Researcher: The surface in question is a mostly helical face, edged by a strand, on a type II toxin-antitoxin system RelE/ParE family toxin from Prevotellaceae. The binder is an antibody Fv.

Target: MVKILLLTPFKEVYRDIATYTLNEYGKTTLRKFTEEFTNITRRLADYPTSSPEEPLLKKLSHRYRSIIFRKNFKIIYRYEETSKVILLVDIWDMRMSTQNLMKKFKKKDCNK

Starting design: VH: QVQLVQSGAEVKKPGASVKVSCKASGYTFTDHFMNWMRQAPGQGLEWMGWIDPIFGLTKYADKFQGRVTFTLDTSISTAYMELSRLRSDDTAVYYCAREDYELWALAYWGQGTLVTVSS VL: DVVMTQSPLSLPVTLGQPASISCRSSQSLVDDDGDSYLHWYLQKPGQSPQLLIYKASNRASGVPDRFSGSGSGTDFTLKISRVEAEDVGVYYCMQDLQPDDTFGQGTKLEIK

This is the structural model for those sequences.
């Protein structure tokens, strides 16, 4: 059984987005946000390598994959095949520049 | 068969705090928001707030902001509601209820916990 | 806060006869997708509340088809086509679109 672990940087970004969603768009939009996240985690547990590798992270020490979330976001994850664990690492706002996303991600990557 | 089992009745003095537990079974605890309501004797239902077990978000009703705290222990699938600086008008039956994200309504309720505040 | 107003507050009914309960909100309960976030609960004597109708018109699992909900926006109605003895209790409407979530005052249904 594939286990899903949410790393602290992921939780922090998720909480920020969820808080913004609640405050700006209300409870029903947050419920839809939550439902989509739950569906994604179920899919990843069933098919941990079905999402494409993330091209922007190709040269890093881990094989990072990404999956679209809420139209404008990507969930960044990696699959540890030996332990059968999916690590949810980050969420990217795809409206930000590629360079800014890479700078922020590289600062976080050493937390493994 | 989803089940929510709450802690037993409590008697408290004004100014004290109370912590009510709600133990969940029959579902994945982290998939659903937990709501808290109360009902004073002979009165209607009053929403107190909800907690999201995955994301750590809480929403407290304005009336209780600053006095109520929701917490979780996911290792034992248990939600907690703590109400501080108790007053006599906090005497009520307190309910936990699981929000069903497919129905988007409170489909499963605990049995209720009577909290009596008296001097 | 959204004020939920039920009428009547007391509803004596003869067995086998229809019953109707009105719920009016001070603000629209319709979301972006056209759903009305108005729910109906029954609290039988000595019991916890139970969900009857969600999103204005959908019966919860196990709820008999003699119960129906209708309405949109600000005006909602719960109908019981033929009242049975087991229908005794207090009926609450509840909205959870607008913060803070609010209940109506309750309608006590009794057999006369």

Modeller: Every structure and binding effect here comes from predicting and scoring the complex, with nothing measured. Numbering is sequential along each chain, not an antibody scheme. Each variant is compared with the parent, the best design so far.

Researcher: What does heavy-chain Tyr101→Val + light-chain Tyr37→Trp do?

Modeller: It is far superior by the score and becomes the parent. The starting design has no reliable placement on the target. Now Val101 in CDR-H3 rests against target Glu35, and Trp37 in CDR-L1 against target Arg31. A broad indole ring suits arginine, but either mutation could be responsible.

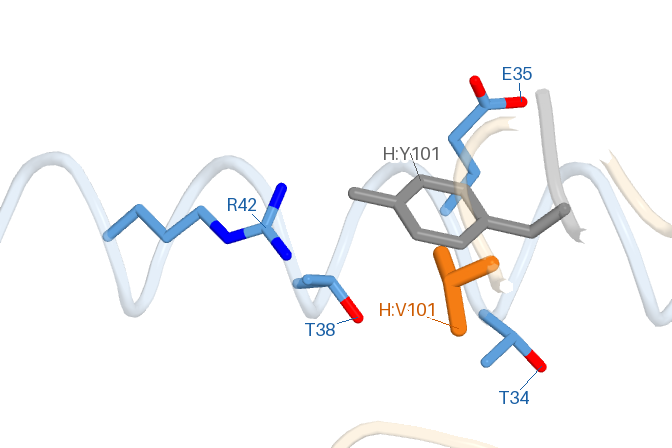
Heavy-chain Tyr101→Val with target Thr34, Glu35, Thr38 and Arg42, showing the old side chain in gray, the new in orange and target residues in blue. Only one of the repeated predictions is pictured each time, with dashes for its possible hydrogen bonds; a bond that most other predictions lack is treated as absent in the text.

Researcher: And light-chain Asp33→Lys?

Modeller: That is predicted to weaken binding, so Asp33 stays. This CDR-L1 aspartate forms a salt bridge with target Lys32. Lysine still touches it but brings two positive charges together, and a new bridge from light-chain Asp32 apparently cannot compensate.

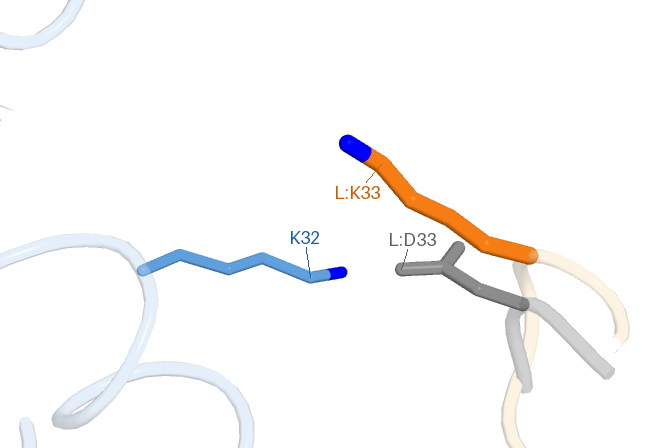
Light-chain Asp33→Lys beside target Lys32.

Researcher: What about heavy-chain Pro53→Thr + light-chain Asp101→Ser?

Modeller: The pair is expected to enhance affinity and is carried forward. Position 53 in CDR-H2 makes no consistent contact either way. In CDR-L3, Ser101 replaces a salt bridge to target Lys27 with a hydrogen bond. That lysine gains a bridge to light-chain Asp96 and a backbone hydrogen bond with light-chain Gln98, while heavy-chain Phe33 settles against target Thr34. The benefit may lie in this rearrangement.

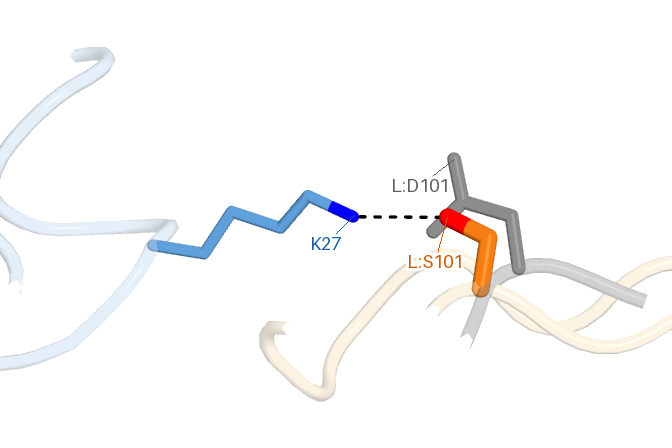
Light-chain Asp101→Ser beside target Lys27.

Researcher: How does heavy-chain Asp31→Ile + His32→Gln fare?

Modeller: It is superior by the score, and both CDR-H1 mutations are kept. Asp31 has no stable contact, whereas Ile31 lies against target Tyr14, Thr34 and Phe37, a largely aromatic patch that plausibly prefers hydrocarbon to charge. Neither residue at 32 engages the target, though an indirect contribution is possible.

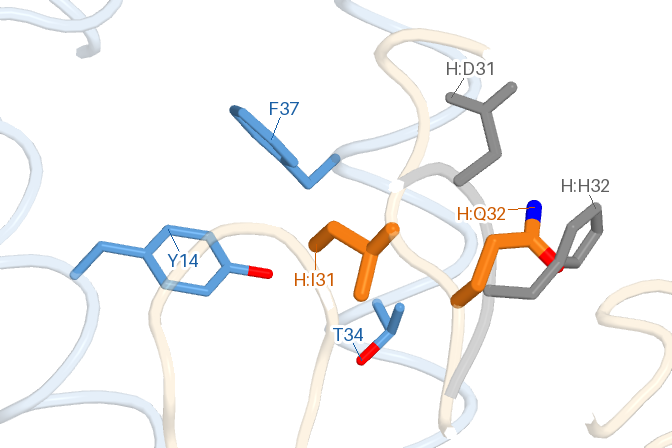
Heavy-chain Asp31→Ile + His32→Gln with target Tyr14, Thr34 and Phe37.

Researcher: And light-chain Asp31→Thr + Ser101→Trp?

Modeller: This is predicted to weaken binding greatly, and the parent stands. In the parent, Asp31 of CDR-L1 grazes target Thr28, and Ser101 hydrogen-bonds to target Lys27. The variant cannot be placed reliably. Tryptophan may crowd the polar contacts around that lysine, but this is conjecture.

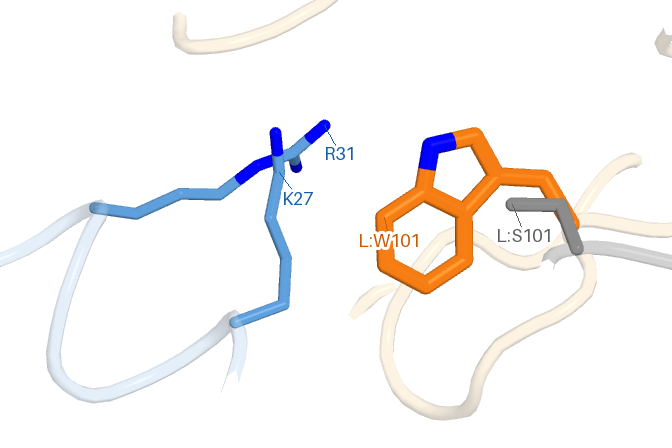
Light-chain Ser101→Trp with target Lys27 and Arg31.

Researcher: What happens with heavy-chain Ile31→Met + Trp50→Tyr?

Modeller: It is inferior by the score and is dropped. Met31 loses isoleucine's packing. Trp50 in CDR-H2 covers target Leu22 and Leu30, whereas the smaller tyrosine only brushes them and Lys27. Heavy-chain Phe33 also leaves target Thr34, so thinner nonpolar contact is the likely cost.

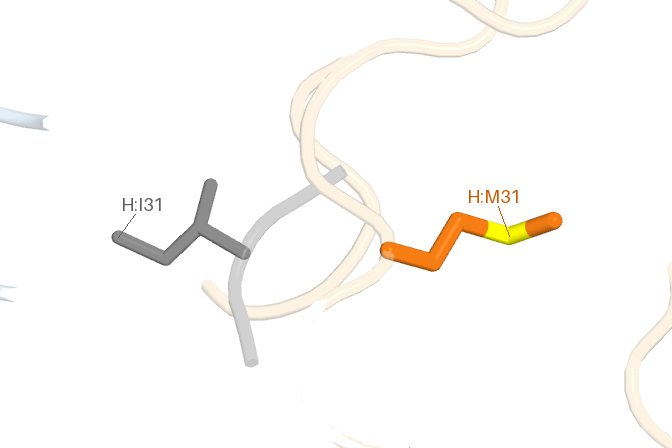
Heavy-chain Ile31→Met, with the old binder laid onto the new pose and no target residue close enough to draw.

Researcher: And heavy-chain Glu102→Asp?

Modeller: Predicted affinity is essentially unchanged, so Glu102 remains. Here the CDR-H3 glutamate only skims target Arg42, while the shorter aspartate forms a salt bridge with it. Such a pairing may barely repay the cost of displacing water.

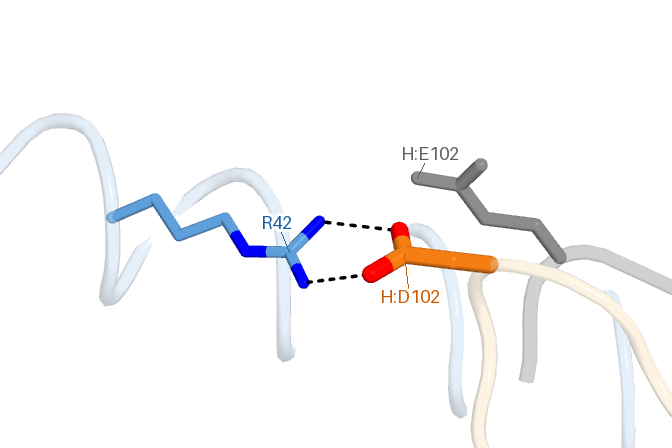
Heavy-chain Glu102→Asp beside target Arg42.

Researcher: What of heavy-chain Phe55→Leu?

Modeller: It is expected to reduce affinity and is not kept. Phe55 in CDR-H2 nestles among target Leu6, Phe10, Lys11, Tyr14, Arg15 and Phe37. Leucine retains the backbone hydrogen bond to Arg15 but packs against only Lys11 and Tyr14. It probably underfills the site, a loss not offset by a new salt bridge from heavy-chain Glu99 to target Arg31.

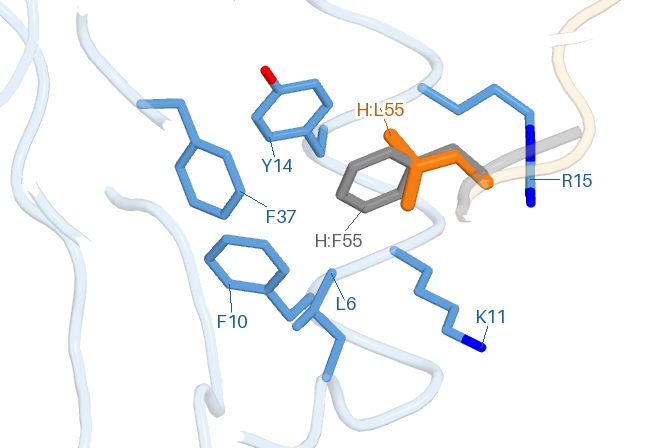
Heavy-chain Phe55→Leu with target Leu6, Phe10, Lys11, Tyr14, Arg15 and Phe37.

Researcher: And heavy-chain Ile31→Val + Phe55→Met?

Modeller: By the score it is about level with the parent, which stays. Val31 holds target Thr34 and Phe37 but loses Tyr14. Met55 preserves the backbone bond and most of the ring's packing, and heavy-chain Ile54 picks up target Leu6. Methionine seems long and flexible enough to reach where leucine cannot.

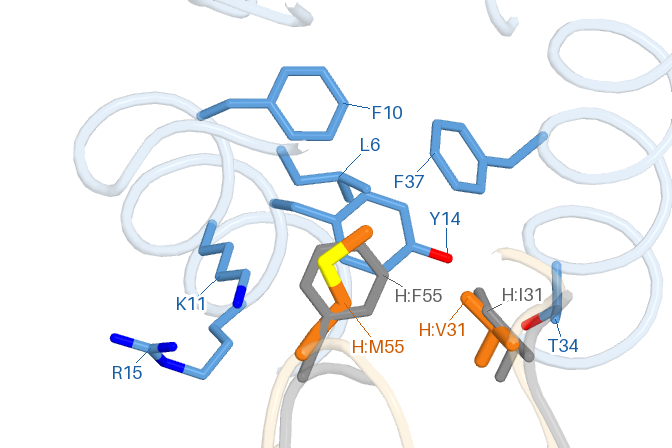
Heavy-chain Ile31→Val + Phe55→Met with target residues including Leu6, Phe10, Tyr14, Thr34 and Phe37.

Researcher: How about heavy-chain Leu57→Glu + light-chain Asp31→Tyr?

Modeller: That variant is far inferior by the score and is discarded. Leu57 in CDR-H2 sits against target Ala18 in the parent, and Asp31 lightly touches target Thr28. Charge beside alanine or bulk beside threonine could be disruptive, but the variant yields no dependable arrangement to inspect.

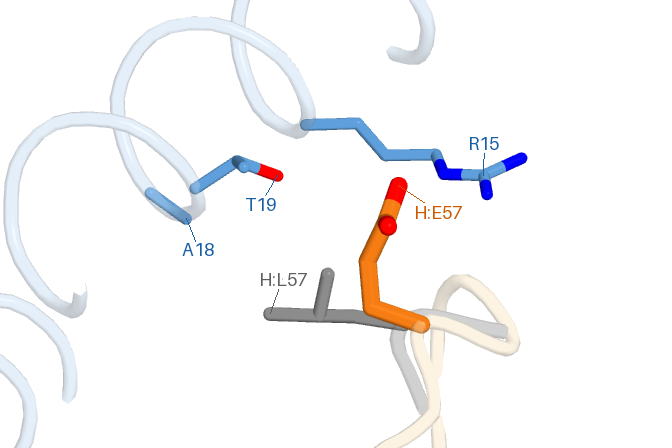
Heavy-chain Leu57→Glu, laid onto the parent's pose, with target Arg15, Ala18 and Thr19.

Researcher: And heavy-chain Met34→Ile?

Modeller: It is predicted to strengthen binding and gives the new parent. Neither side chain at this CDR-H1 position holds a target contact. Elsewhere, heavy-chain Glu99 gains a salt bridge with target Arg31, and light-chain Pro99 meets target Leu22. The effect looks indirect, perhaps through the branched isoleucine reseating the loops.

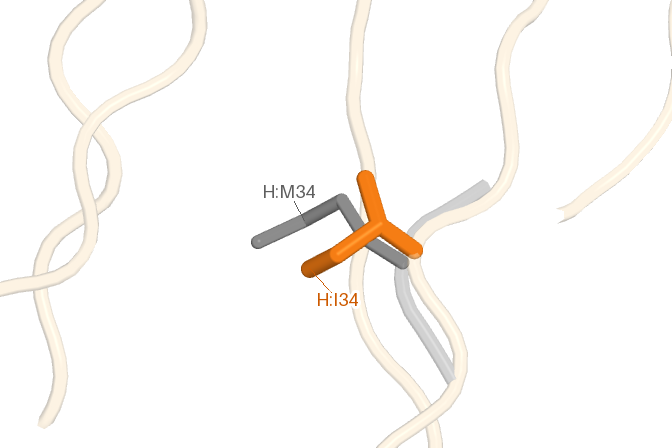
Heavy-chain Met34→Ile, with no target residue close enough to draw.

Researcher: What does heavy-chain Phe33→Met + light-chain Asp96→Ser do?

Modeller: Together they are expected to reduce affinity, so neither is kept. Met33 in CDR-H1 loses the ring's contact with target Thr34. Ser96 in CDR-L3 hydrogen-bonds to target Arg31 but, being neutral, forfeits the salt bridges to it and Lys27. Packing on target Ala18 and Thr28 also slips. Either mutation could account for the decline.

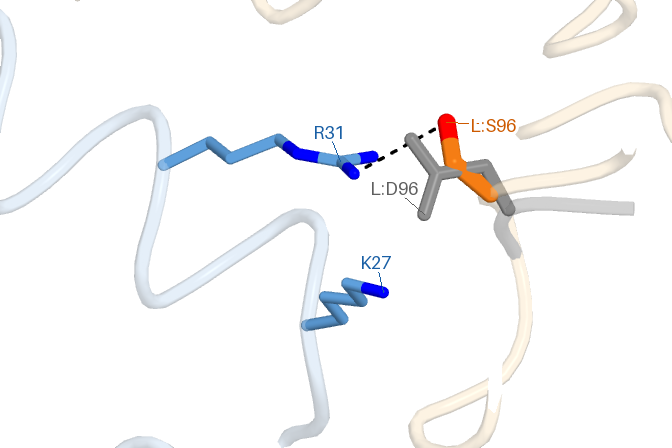
Light-chain Asp96→Ser with target Lys27 and Arg31.

Researcher: And light-chain Asp31→Leu + Pro99→Ala?

Modeller: By the score it is inferior, leaving the parent in place. Leu31 lies against target Thr28, as Asp31 now does. Ala99 in CDR-L3 gives up proline's contact with target Leu22 and merely grazes Lys27. Heavy-chain Phe55 and Val101 lose packing on target Arg15 and Thr34 respectively. Proline's rigidity may help seat the binder, though it is not tested alone.

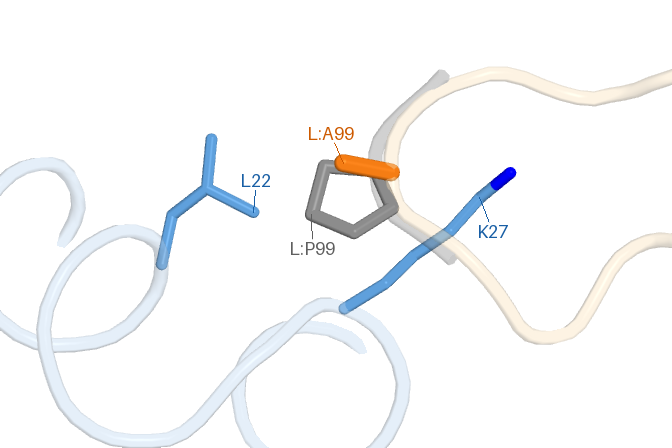
Light-chain Pro99→Ala with target Leu22 and Lys27.

Researcher: What about heavy-chain Phe55→Arg + light-chain Asp33→Ser?

Modeller: It is expected to reduce affinity sharply and is set aside. Arg55 contacts target Tyr14, Arg15 and Ala18 and hydrogen-bonds to Thr34, but abandons Leu6, Phe10, Lys11 and Phe37. Positive charge probably suits this greasy, base-flanked site poorly. Ser33 trades the salt bridge with target Lys32 for a hydrogen bond, and other packing is lost, including heavy-chain Trp50 on target Leu30.

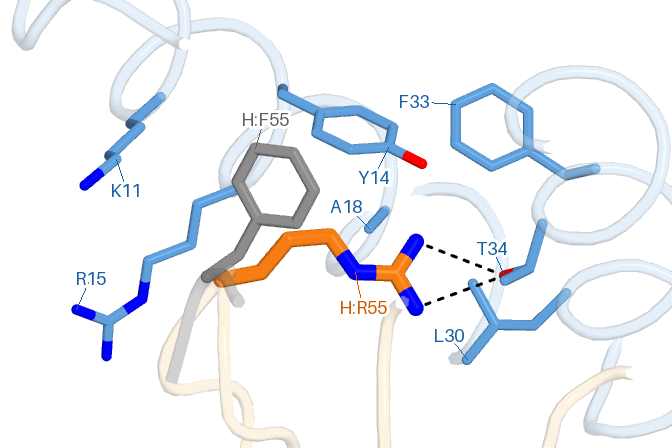
Heavy-chain Phe55→Arg with target residues including Lys11, Tyr14, Arg15, Ala18 and Thr34.

Researcher: And heavy-chain Ile54→Thr?

Modeller: Predicted binding hardly moves, and Ile54 stays. Both residues at this CDR-H2 position only brush target Leu6 and Lys11, so added polarity presumably matters little.

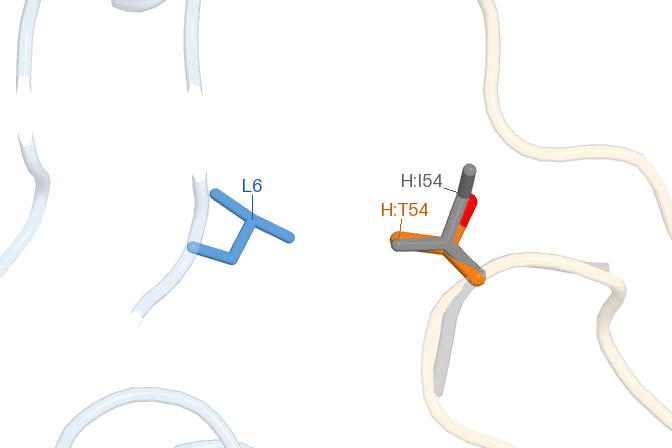
Heavy-chain Ile54→Thr beside target Leu6.

Researcher: How does heavy-chain Phe29→Ser + Leu57→Gln fare?

Modeller: It is comparable by the score, so the parent is retained. Ser29 in CDR-H1 loses phenylalanine's packing on target Ile4, Leu6 and Thr41. Gln57 leaves target Thr19 but stays against Ala18 and hydrogen-bonds to its backbone. Some packing on target Arg15 and Thr34 also goes. The new bond may compensate, but the contacts do not fully explain the tie.

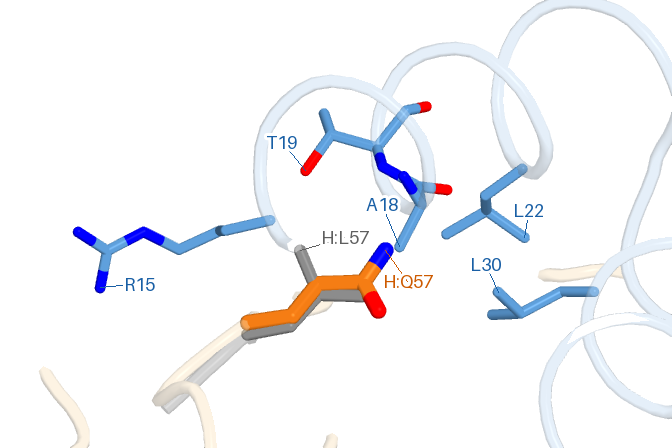
Heavy-chain Leu57→Gln with target Arg15, Ala18, Thr19, Leu22 and Leu30.

Researcher: Which design is best overall?

Modeller: The one carrying heavy-chain Asp31→Ile + His32→Gln + Met34→Ile + Pro53→Thr + Tyr101→Val and light-chain Tyr37→Trp + Asp101→Ser. It is far superior to the start by the score, with a confidently predicted interface.

Final design: VH: QVQLVQSGAEVKKPGASVKVSCKASGYTFTIQFINWMRQAPGQGLEWMGWIDTIFGLTKYADKFQGRVTFTLDTSISTAYMELSRLRSDDTAVYYCAREDVELWALAYWGQGTLVTVSS VL: DVVMTQSPLSLPVTLGQPASISCRSSQSLVDDDGDSWLHWYLQKPGQSPQLLIYKASNRASGVPDRFSGSGSGTDFTLKISRVEAEDVGVYYCMQDLQPDSTFGQGTKLEIK

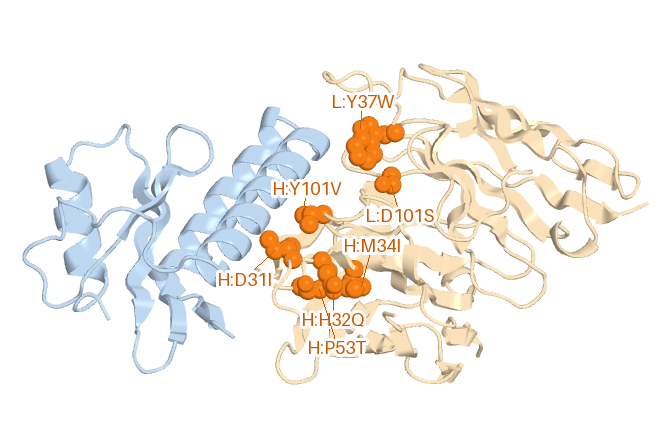
The whole final complex, with the target pale blue, the binder pale orange and side chains that differ from the start as orange spheres.

Researcher: So what does this target want from a binder?

Modeller: The predictions favor nonpolar heavy-chain contacts beside acidic partners for the target's basic residues. Heavy-chain position 55 needs hydrophobic reach toward target Leu6, Phe10 and Phe37, supplied by phenylalanine or perhaps methionine. Heavy-chain Ile31, Phe33 and Val101 gather around target Thr34, while heavy-chain Trp50 and light-chain Pro99 cover target Leu22.

Among the charges, light-chain Asp33 pairs with target Lys32, light-chain Asp96 with target Lys27 and Arg31, and heavy-chain Glu99 and Glu102 with target Arg31 and Arg42 respectively. Light-chain Trp37 and heavy-chain Trp104 also lie against Arg31, and the small light-chain Ser101 hydrogen-bonds to Lys27.

Heavy-chain positions 29, 54 and 102 appear more tolerant. The predictions disfavor leucine at heavy-chain 55 and lysine at light-chain 33. Paired mutations suggest, less firmly, avoiding charge at heavy-chain 55 or 57, bulk at light-chain 101, smaller or nonaromatic replacements for heavy-chain Phe33 and Trp50, and loss of light-chain Asp31, Asp96 or Pro99.